The target was FAES_1680, a bacterial protein of the UPF0303 family. Its binding site spanned an alanine-bearing helix near the N terminus, the adjoining loops, and a helical region rich in arginine and lysine.

Target sequence: MNSSIDRDLAQIAHQEAQLQFDTFDADTAWQLGTLLKEAVAARHKAVSIEIRLVGQPLFFYAMPGTTPDNDDWIRRKRNVVERFHRSSYAMGLELARKQTSLDDKWGLPVRDYAPHGGSFPIWLRGTFVGTITISGLPQREDHSIVVAVLADWLNKPLAQLALTEAV

Starting minibinder, 65 residues: MSKREKEFLEDFDDMFYYFLLKFLTKNGLLNGNEITDEVVKKIDAEKFLAEFEKFYPFFLKYRQE

Every structure and effect described here came from a computer model's assessment of the interface, not from measurement. In the starting complex, the binder's first helix lay across the site and its third helix reached the target around Arg83 to His85. Each candidate made one swap in the reference, meaning the best design up to that point, and was compared with it.

## Candidate 1: D11I

Asp11, on the binder's first helix, formed salt bridges with the target's Lys98 and Lys105 and rested against Trp106. With isoleucine there, predicted binding was far weaker, and the binder could not be placed reliably. The likely cause was the loss of a negative charge facing those lysines.

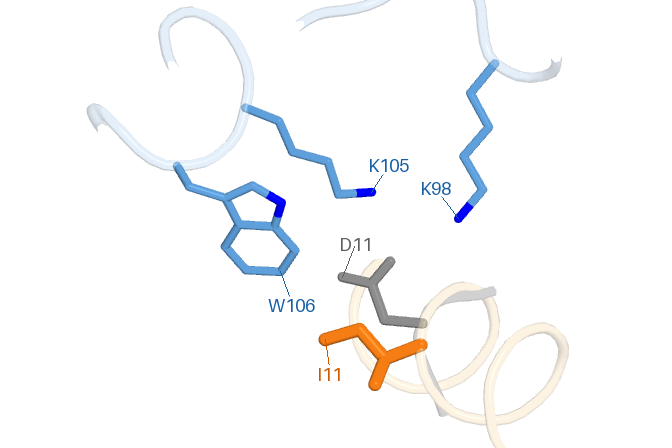
D11I is laid onto the earlier pose, with the old side chain in gray, the new one in orange, and target residues Lys98, Lys105 and Trp106 in blue. Here and below, any dashes link polar atoms that lie close in one sampled model; the text counts only contacts that most of the models share.

## Candidate 2: D11Q

Glutamine, polar but neutral, replaced the same lysine-paired aspartate. This candidate also ranked far lower and had no dependable binding geometry. Since an amide did not rescue the position, the lysines probably needed a carboxylate and not just a hydrogen-bonding partner. Asp11 stayed.

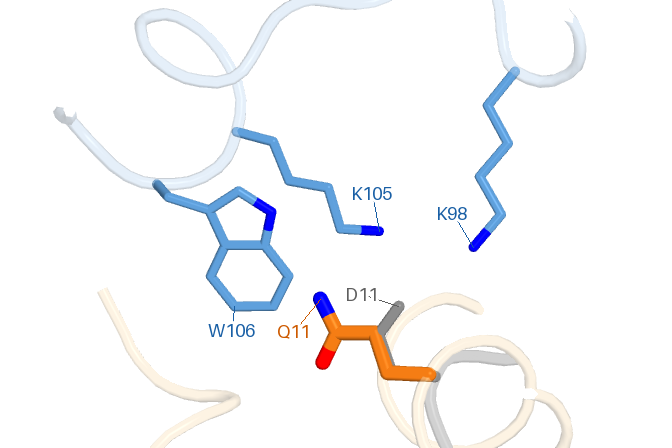
D11Q is superposed on the earlier pose beside the target's Lys98, Lys105 and Trp106.

## Candidate 3: Y62L

Tyr62, on the binder's third helix, met the target's Arg83 through a backbone hydrogen bond. Swapping it for leucine was predicted to strengthen binding, and this candidate became the reference. Leu62 nestled against the target's Arg83 and Phe84, which suggested that a compact, branched side chain fitted that surface better than a broad ring.

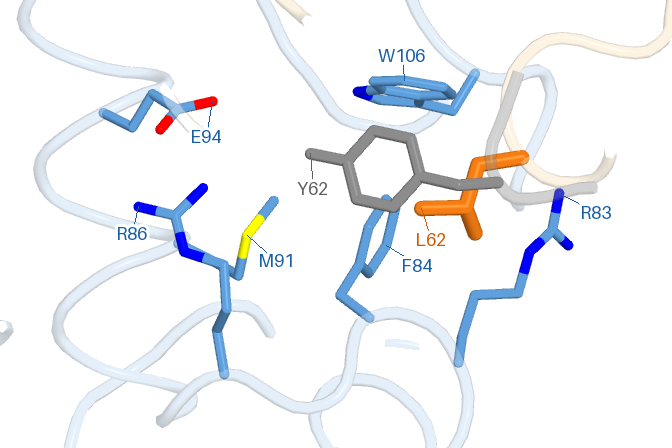
Y62L is shown among target residues including Arg83, Phe84 and Trp106.

## Candidate 4: K26R

Lys26, late in the binder's first helix, lay against the target's Gly126 and was changed to arginine. The candidate came out ahead in the prediction, so the swap was carried forward. Arg26 hydrogen-bonded to the target's Gln20 and ran alongside Arg125 and Gly126. Elsewhere on the binder, Lys22 gained contact with Gln20, and Asn33 gained a hydrogen bond to the target's His14. With the charge unchanged, the benefit probably came from the reach and hydrogen-bonding geometry of the guanidinium group.

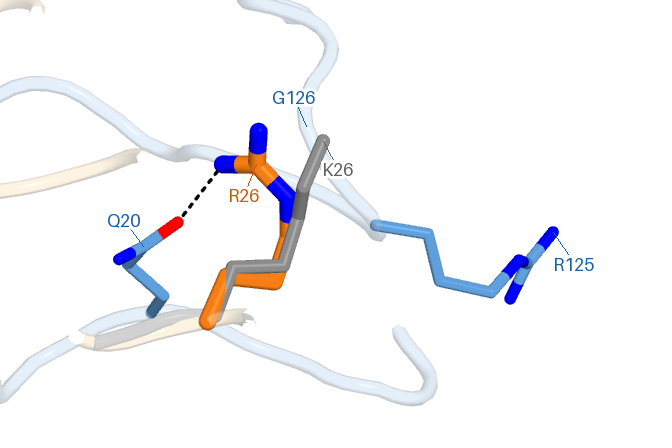
K26R appears with the target's Gln20, Arg125 and Gly126.

## Candidate 5: K22D

The binder's Lys22, also on the first helix, stretched over the target's Ala17, Gln20 and Trp123, with a backbone hydrogen bond to Gln20. An aspartate here was expected to make a much weaker binder. No trustworthy pose emerged. The swap both reversed the charge and removed the long aliphatic stem, and either change could have been responsible.

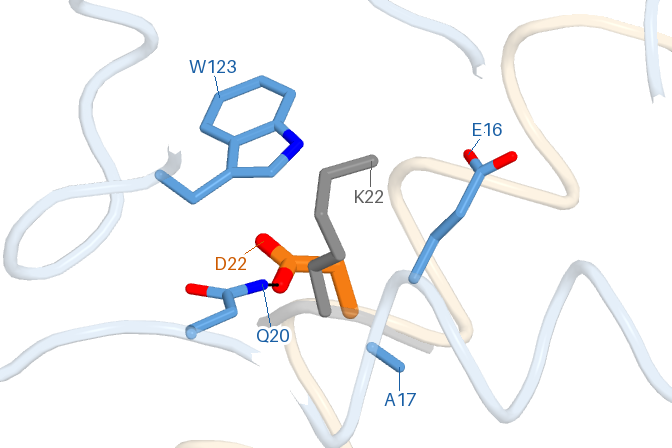
K22D is drawn near Glu16, Ala17, Gln20 and Trp123 of the target.

## Candidate 6: E65F

Glu65, the binder's C-terminal residue, only grazed the target's Arg83. Phenylalanine in its place left predicted binding essentially unchanged, and the swap was not kept. The ring did settle against Arg83, but a contact made from a presumably mobile chain end may have been worth little.

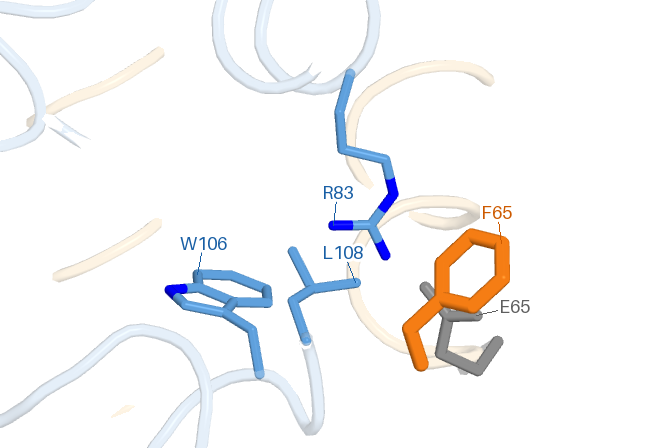
E65F is shown alongside the target's Arg83, Trp106 and Leu108.

## Candidate 7: D14Y

Asp14, on the binder's first helix, made salt bridges to the target's Arg97 and Lys98 while pressing against the like-charged Glu94. The tyrosine candidate fell far behind in the prediction, without a reliable docked arrangement. Any relief from repulsion by Glu94 was apparently outweighed by losing the salt bridges, by crowding from the ring, or by both.

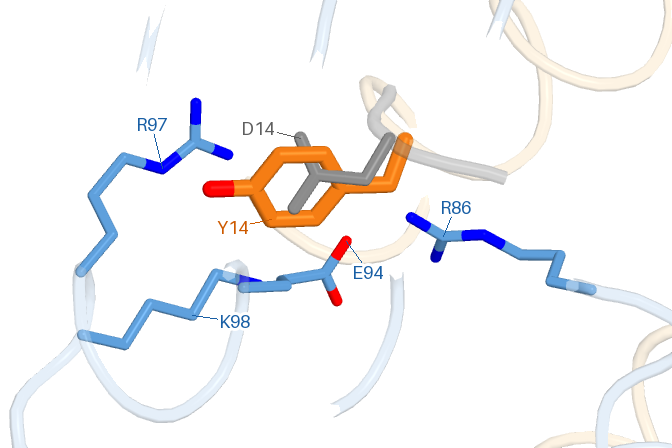
D14Y is overlaid on the earlier pose with target residues Arg86, Glu94, Arg97 and Lys98.

## Candidate 8: N31E

Asn31 sat in the loop after the binder's first helix, just brushing the target's His14 and Gln18. With glutamate there, the candidate ranked about level with the reference, which was retained. Glu31 was equally peripheral, so the added charge seemed to have little to act on.

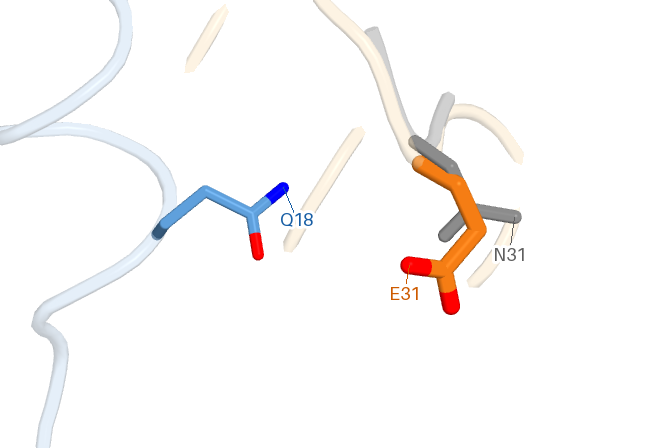
N31E is seen next to the target's Gln18.

## Candidate 9: K22Y

Tyrosine replaced the binder's Lys22, which had lain across the target's Ala17, Gln20 and Trp123. This was predicted to weaken binding greatly. Tyr22 contacted Glu16 and Ala17 and hydrogen-bonded to Gln20, but no longer reached Trp123.

Contacts shifted all along the helix. The binder's Tyr18 picked up the target's Glu16 and Ala90, and its Leu21 picked up Ala10. Meanwhile the binder's Tyr17 and Leu21 left the target's Ala13, and Asp11 left Trp106. The ring seemed to have pushed the helix into a poorer seating. Taken with K22D, this pointed to a need for lysine's slim shape, its charge, or both.

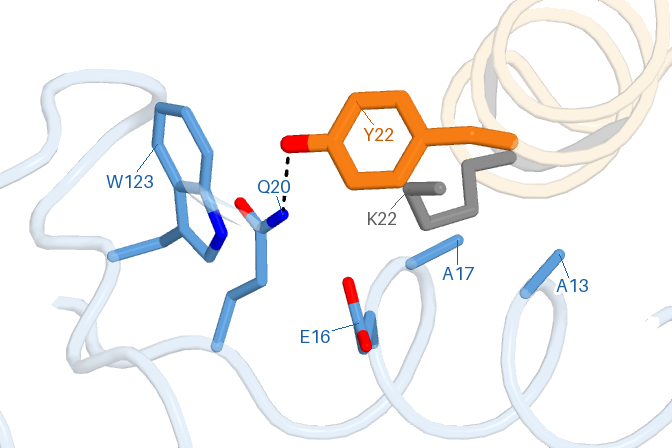
K22Y is shown with the old binder laid onto the new pose, near the target's Ala13, Glu16, Ala17, Gln20 and Trp123.

## Candidate 10: E65D

The binder's terminal Glu65, in marginal contact with the target's Arg83, was shortened to aspartate. The prediction hardly moved, and the reference kept its glutamate. Asp65 made no persistent contact with the target. As with E65F, the position appeared to contribute little.

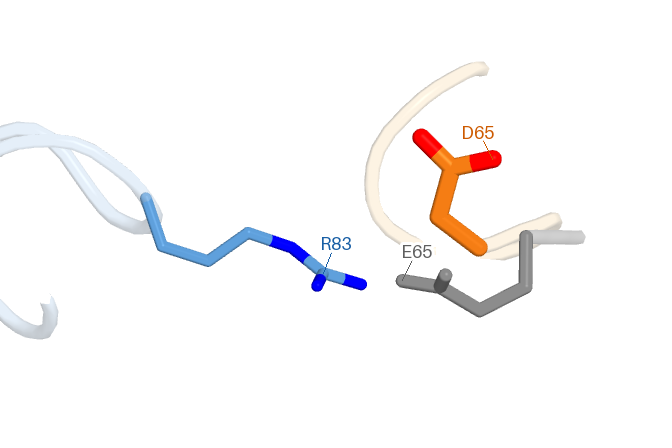
E65D is pictured with Arg83 of the target.

## Candidate 11: T25L

Thr25, on the binder's first helix, sat against the target's Ala17 and Gln18. With leucine substituted, the candidate ranked lower. Leu25 touched the same residues, but the binder's Lys22 and Arg26 both lost their hydrogen bonds to the target's Gln20. The larger side chain may have held its neighbours slightly off the surface.

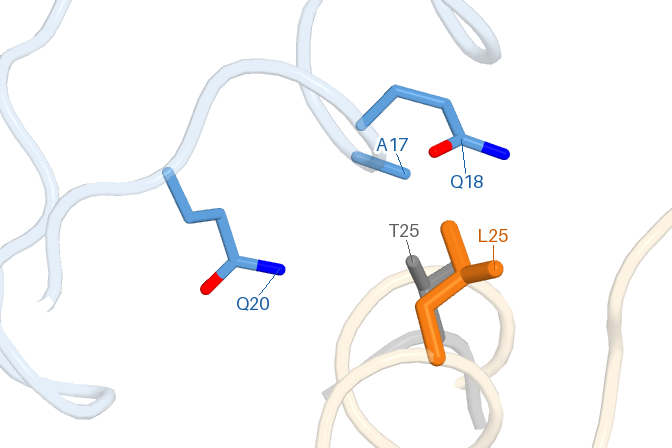
T25L is displayed against the target's Ala17, Gln18 and Gln20.

## Candidate 12: L30F

Leu30, in the loop following the binder's first helix, scarcely reached the target's Gln18. Predicted binding was stronger with phenylalanine, and this candidate became the reference. Phe30 lay on the target's His14 and Ala17 and made a backbone hydrogen bond to Gln18.

Nearby, the binder's Thr25 gained a hydrogen bond to Gln18, its Arg26 traded packing against Arg125 for packing against Gln20, and its Asn33 lost the hydrogen bond to His14. The ring probably helped by covering a part of the target helix that leucine had left open.

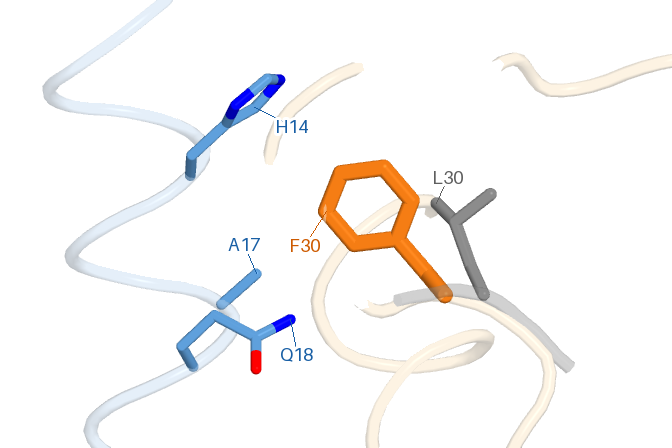
L30F is shown with target residues His14, Ala17 and Gln18.

## Candidate 13: F58L

Phe58, on the binder's third helix, rested against the target's Phe84 and His85. Changing it to leucine put the candidate far behind in the prediction. Leu58 had no lasting contact with the target, and at a distance the binder's Thr25 lost its hydrogen bond to Gln18 while Phe30 came off Ala17. The ring's reach and flat face were probably needed here, and may have steadied the whole pose.

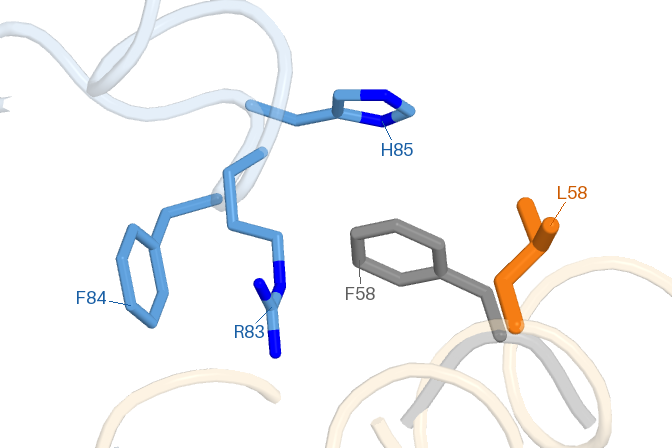
F58L appears beside the target's Arg83, Phe84 and His85.

## Candidate 14: L62E

In the reference, the binder's Leu62 now touched the target's Trp106 as well as Arg83 and Phe84. The glutamate variant was expected to be a weaker binder. Glu62 stayed against Arg83, formed a salt bridge with it and made a backbone hydrogen bond to Trp106, but no longer packed against either aromatic residue. The binder's Asp11 also lost Trp106, and its Phe30 lost Ala17. The new polar contacts apparently did not repay the lost nonpolar packing.

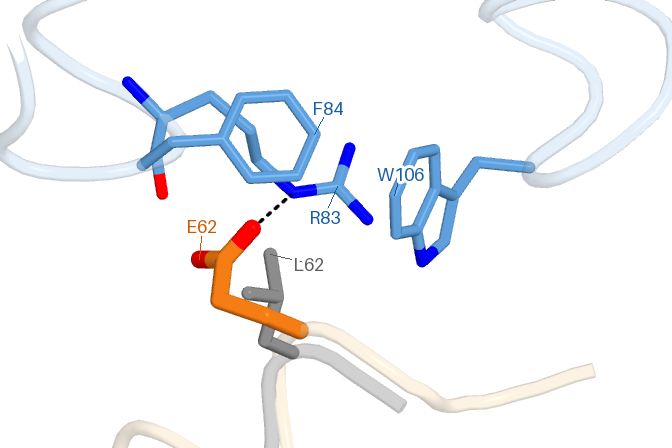
L62E is drawn with Arg83, Phe84 and Trp106 of the target.

## Candidate 15: R26Y

The binder's Arg26 hydrogen-bonded to the target's Gln20 and lay against both it and Gly126. With tyrosine in its place, the candidate ranked much lower. Tyr26 touched only the target's Arg125. In the binder, Lys22 also lost its packing against Gln20, Thr25 its hydrogen bond to Gln18, and Phe30 its contact with Ala17. Arginine's hold on Gln20 therefore seemed to support this whole end of the interface.

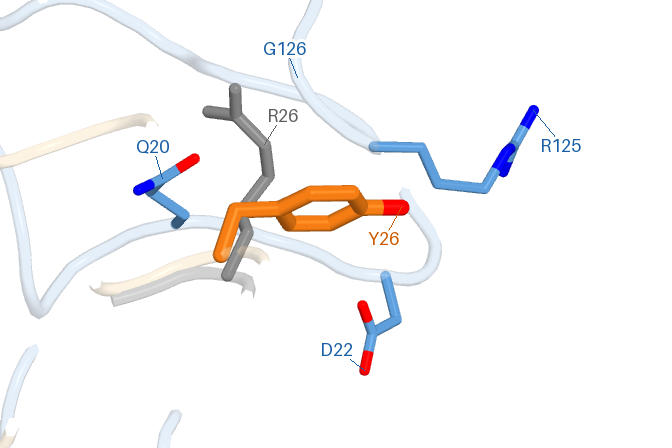
R26Y is seen among the target's Gln20, Asp22, Arg125 and Gly126.

## Candidate 16: L62F

Phenylalanine replaced the binder's Leu62, which sat among the target's Arg83, Phe84 and Trp106. The swap was predicted to weaken binding. Phe62 kept only Arg83, and the binder's Asp11 again came away from Trp106. Along with the original tyrosine, this suggested that aromatic rings fitted poorly here and that hydrophobicity alone was not enough.

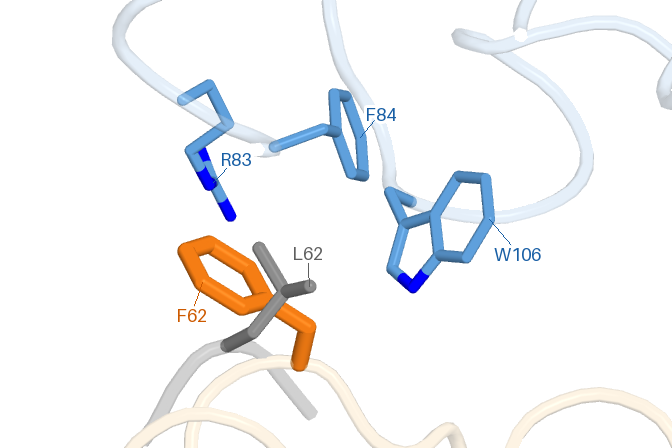
L62F is shown near target residues Arg83, Phe84 and Trp106.

## Candidate 17: L21M

Leu21, on the binder's first helix, covered the target's Ala13. The methionine candidate came out behind in the prediction. Met21 lay against the target's His14 instead, and the binder's Phe30 lost its own contact with that histidine. The binder's Thr25 also lost its hydrogen bond to Gln18, and Arg26 its packing against Gln20. The longer side chain may have competed with Phe30 for the same surface.

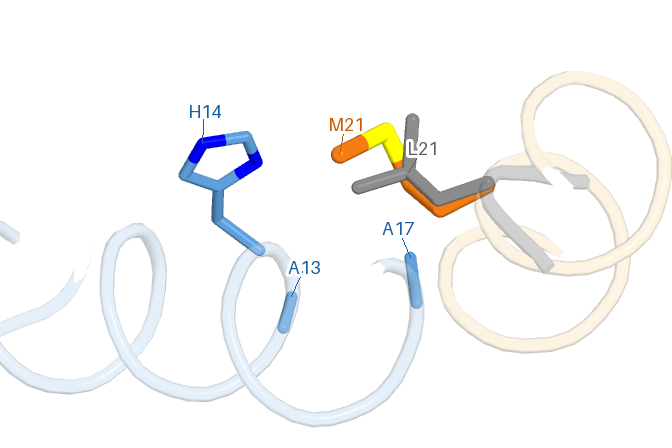
L21M is pictured with the target's Ala13, His14 and Ala17.

## The resulting design and the target's preferences

The best design was candidate 12, carrying K26R/L30F/Y62L. Its predicted binding was far stronger than that of the starting design, and its interface was modelled with confidence.

Final sequence: MSKREKEFLEDFDDMFYYFLLKFLTRNGLFNGNEITDEVVKKIDAEKFLAEFEKFYPFFLKLRQE

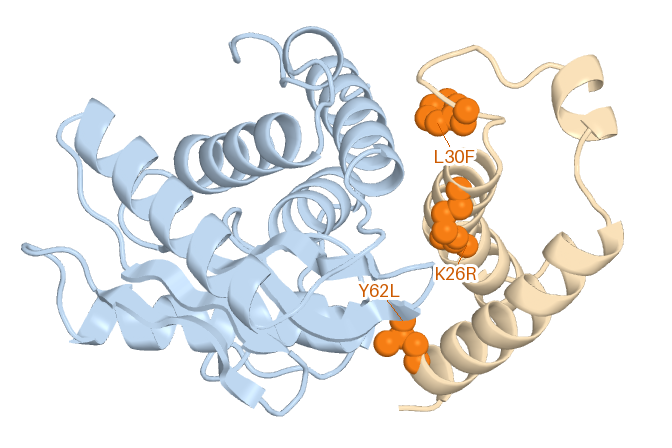
The whole final complex is shown with the target in pale blue, the binder in pale orange, and the K26R/L30F/Y62L side chains as orange spheres.

Along the binder's first helix, the predictions favored aspartates at 11 and 14, facing the target's Arg97, Lys98 and Lys105, and long basic side chains, Lys22 and Arg26, around the target's Gln20. Against the target's N-terminal helix they preferred leucine at 21 and the small, polar threonine at 25. The binder's Tyr17, Tyr18 and Arg63 also touched the target in the final model, but were never varied.

Elsewhere, the predictions favored nonpolar side chains of a particular shape. Phenylalanine suited binder position 30, over the target's His14 and Ala17, and position 58, against Phe84 and His85. Branched, aliphatic leucine suited position 62, among Arg83, Phe84 and Trp106. Positions 31 and 65 were indifferent to the swaps tried.

By these predictions, the changes to avoid in the binder were removing the charge at 11 or 14, putting an acid or a ring at 22 or 62, placing tyrosine at 26, lengthening 21 or 25, and giving up the ring at 58. Several of these swaps made plausible new contacts of their own while loosening others, so each had to be judged across the whole interface.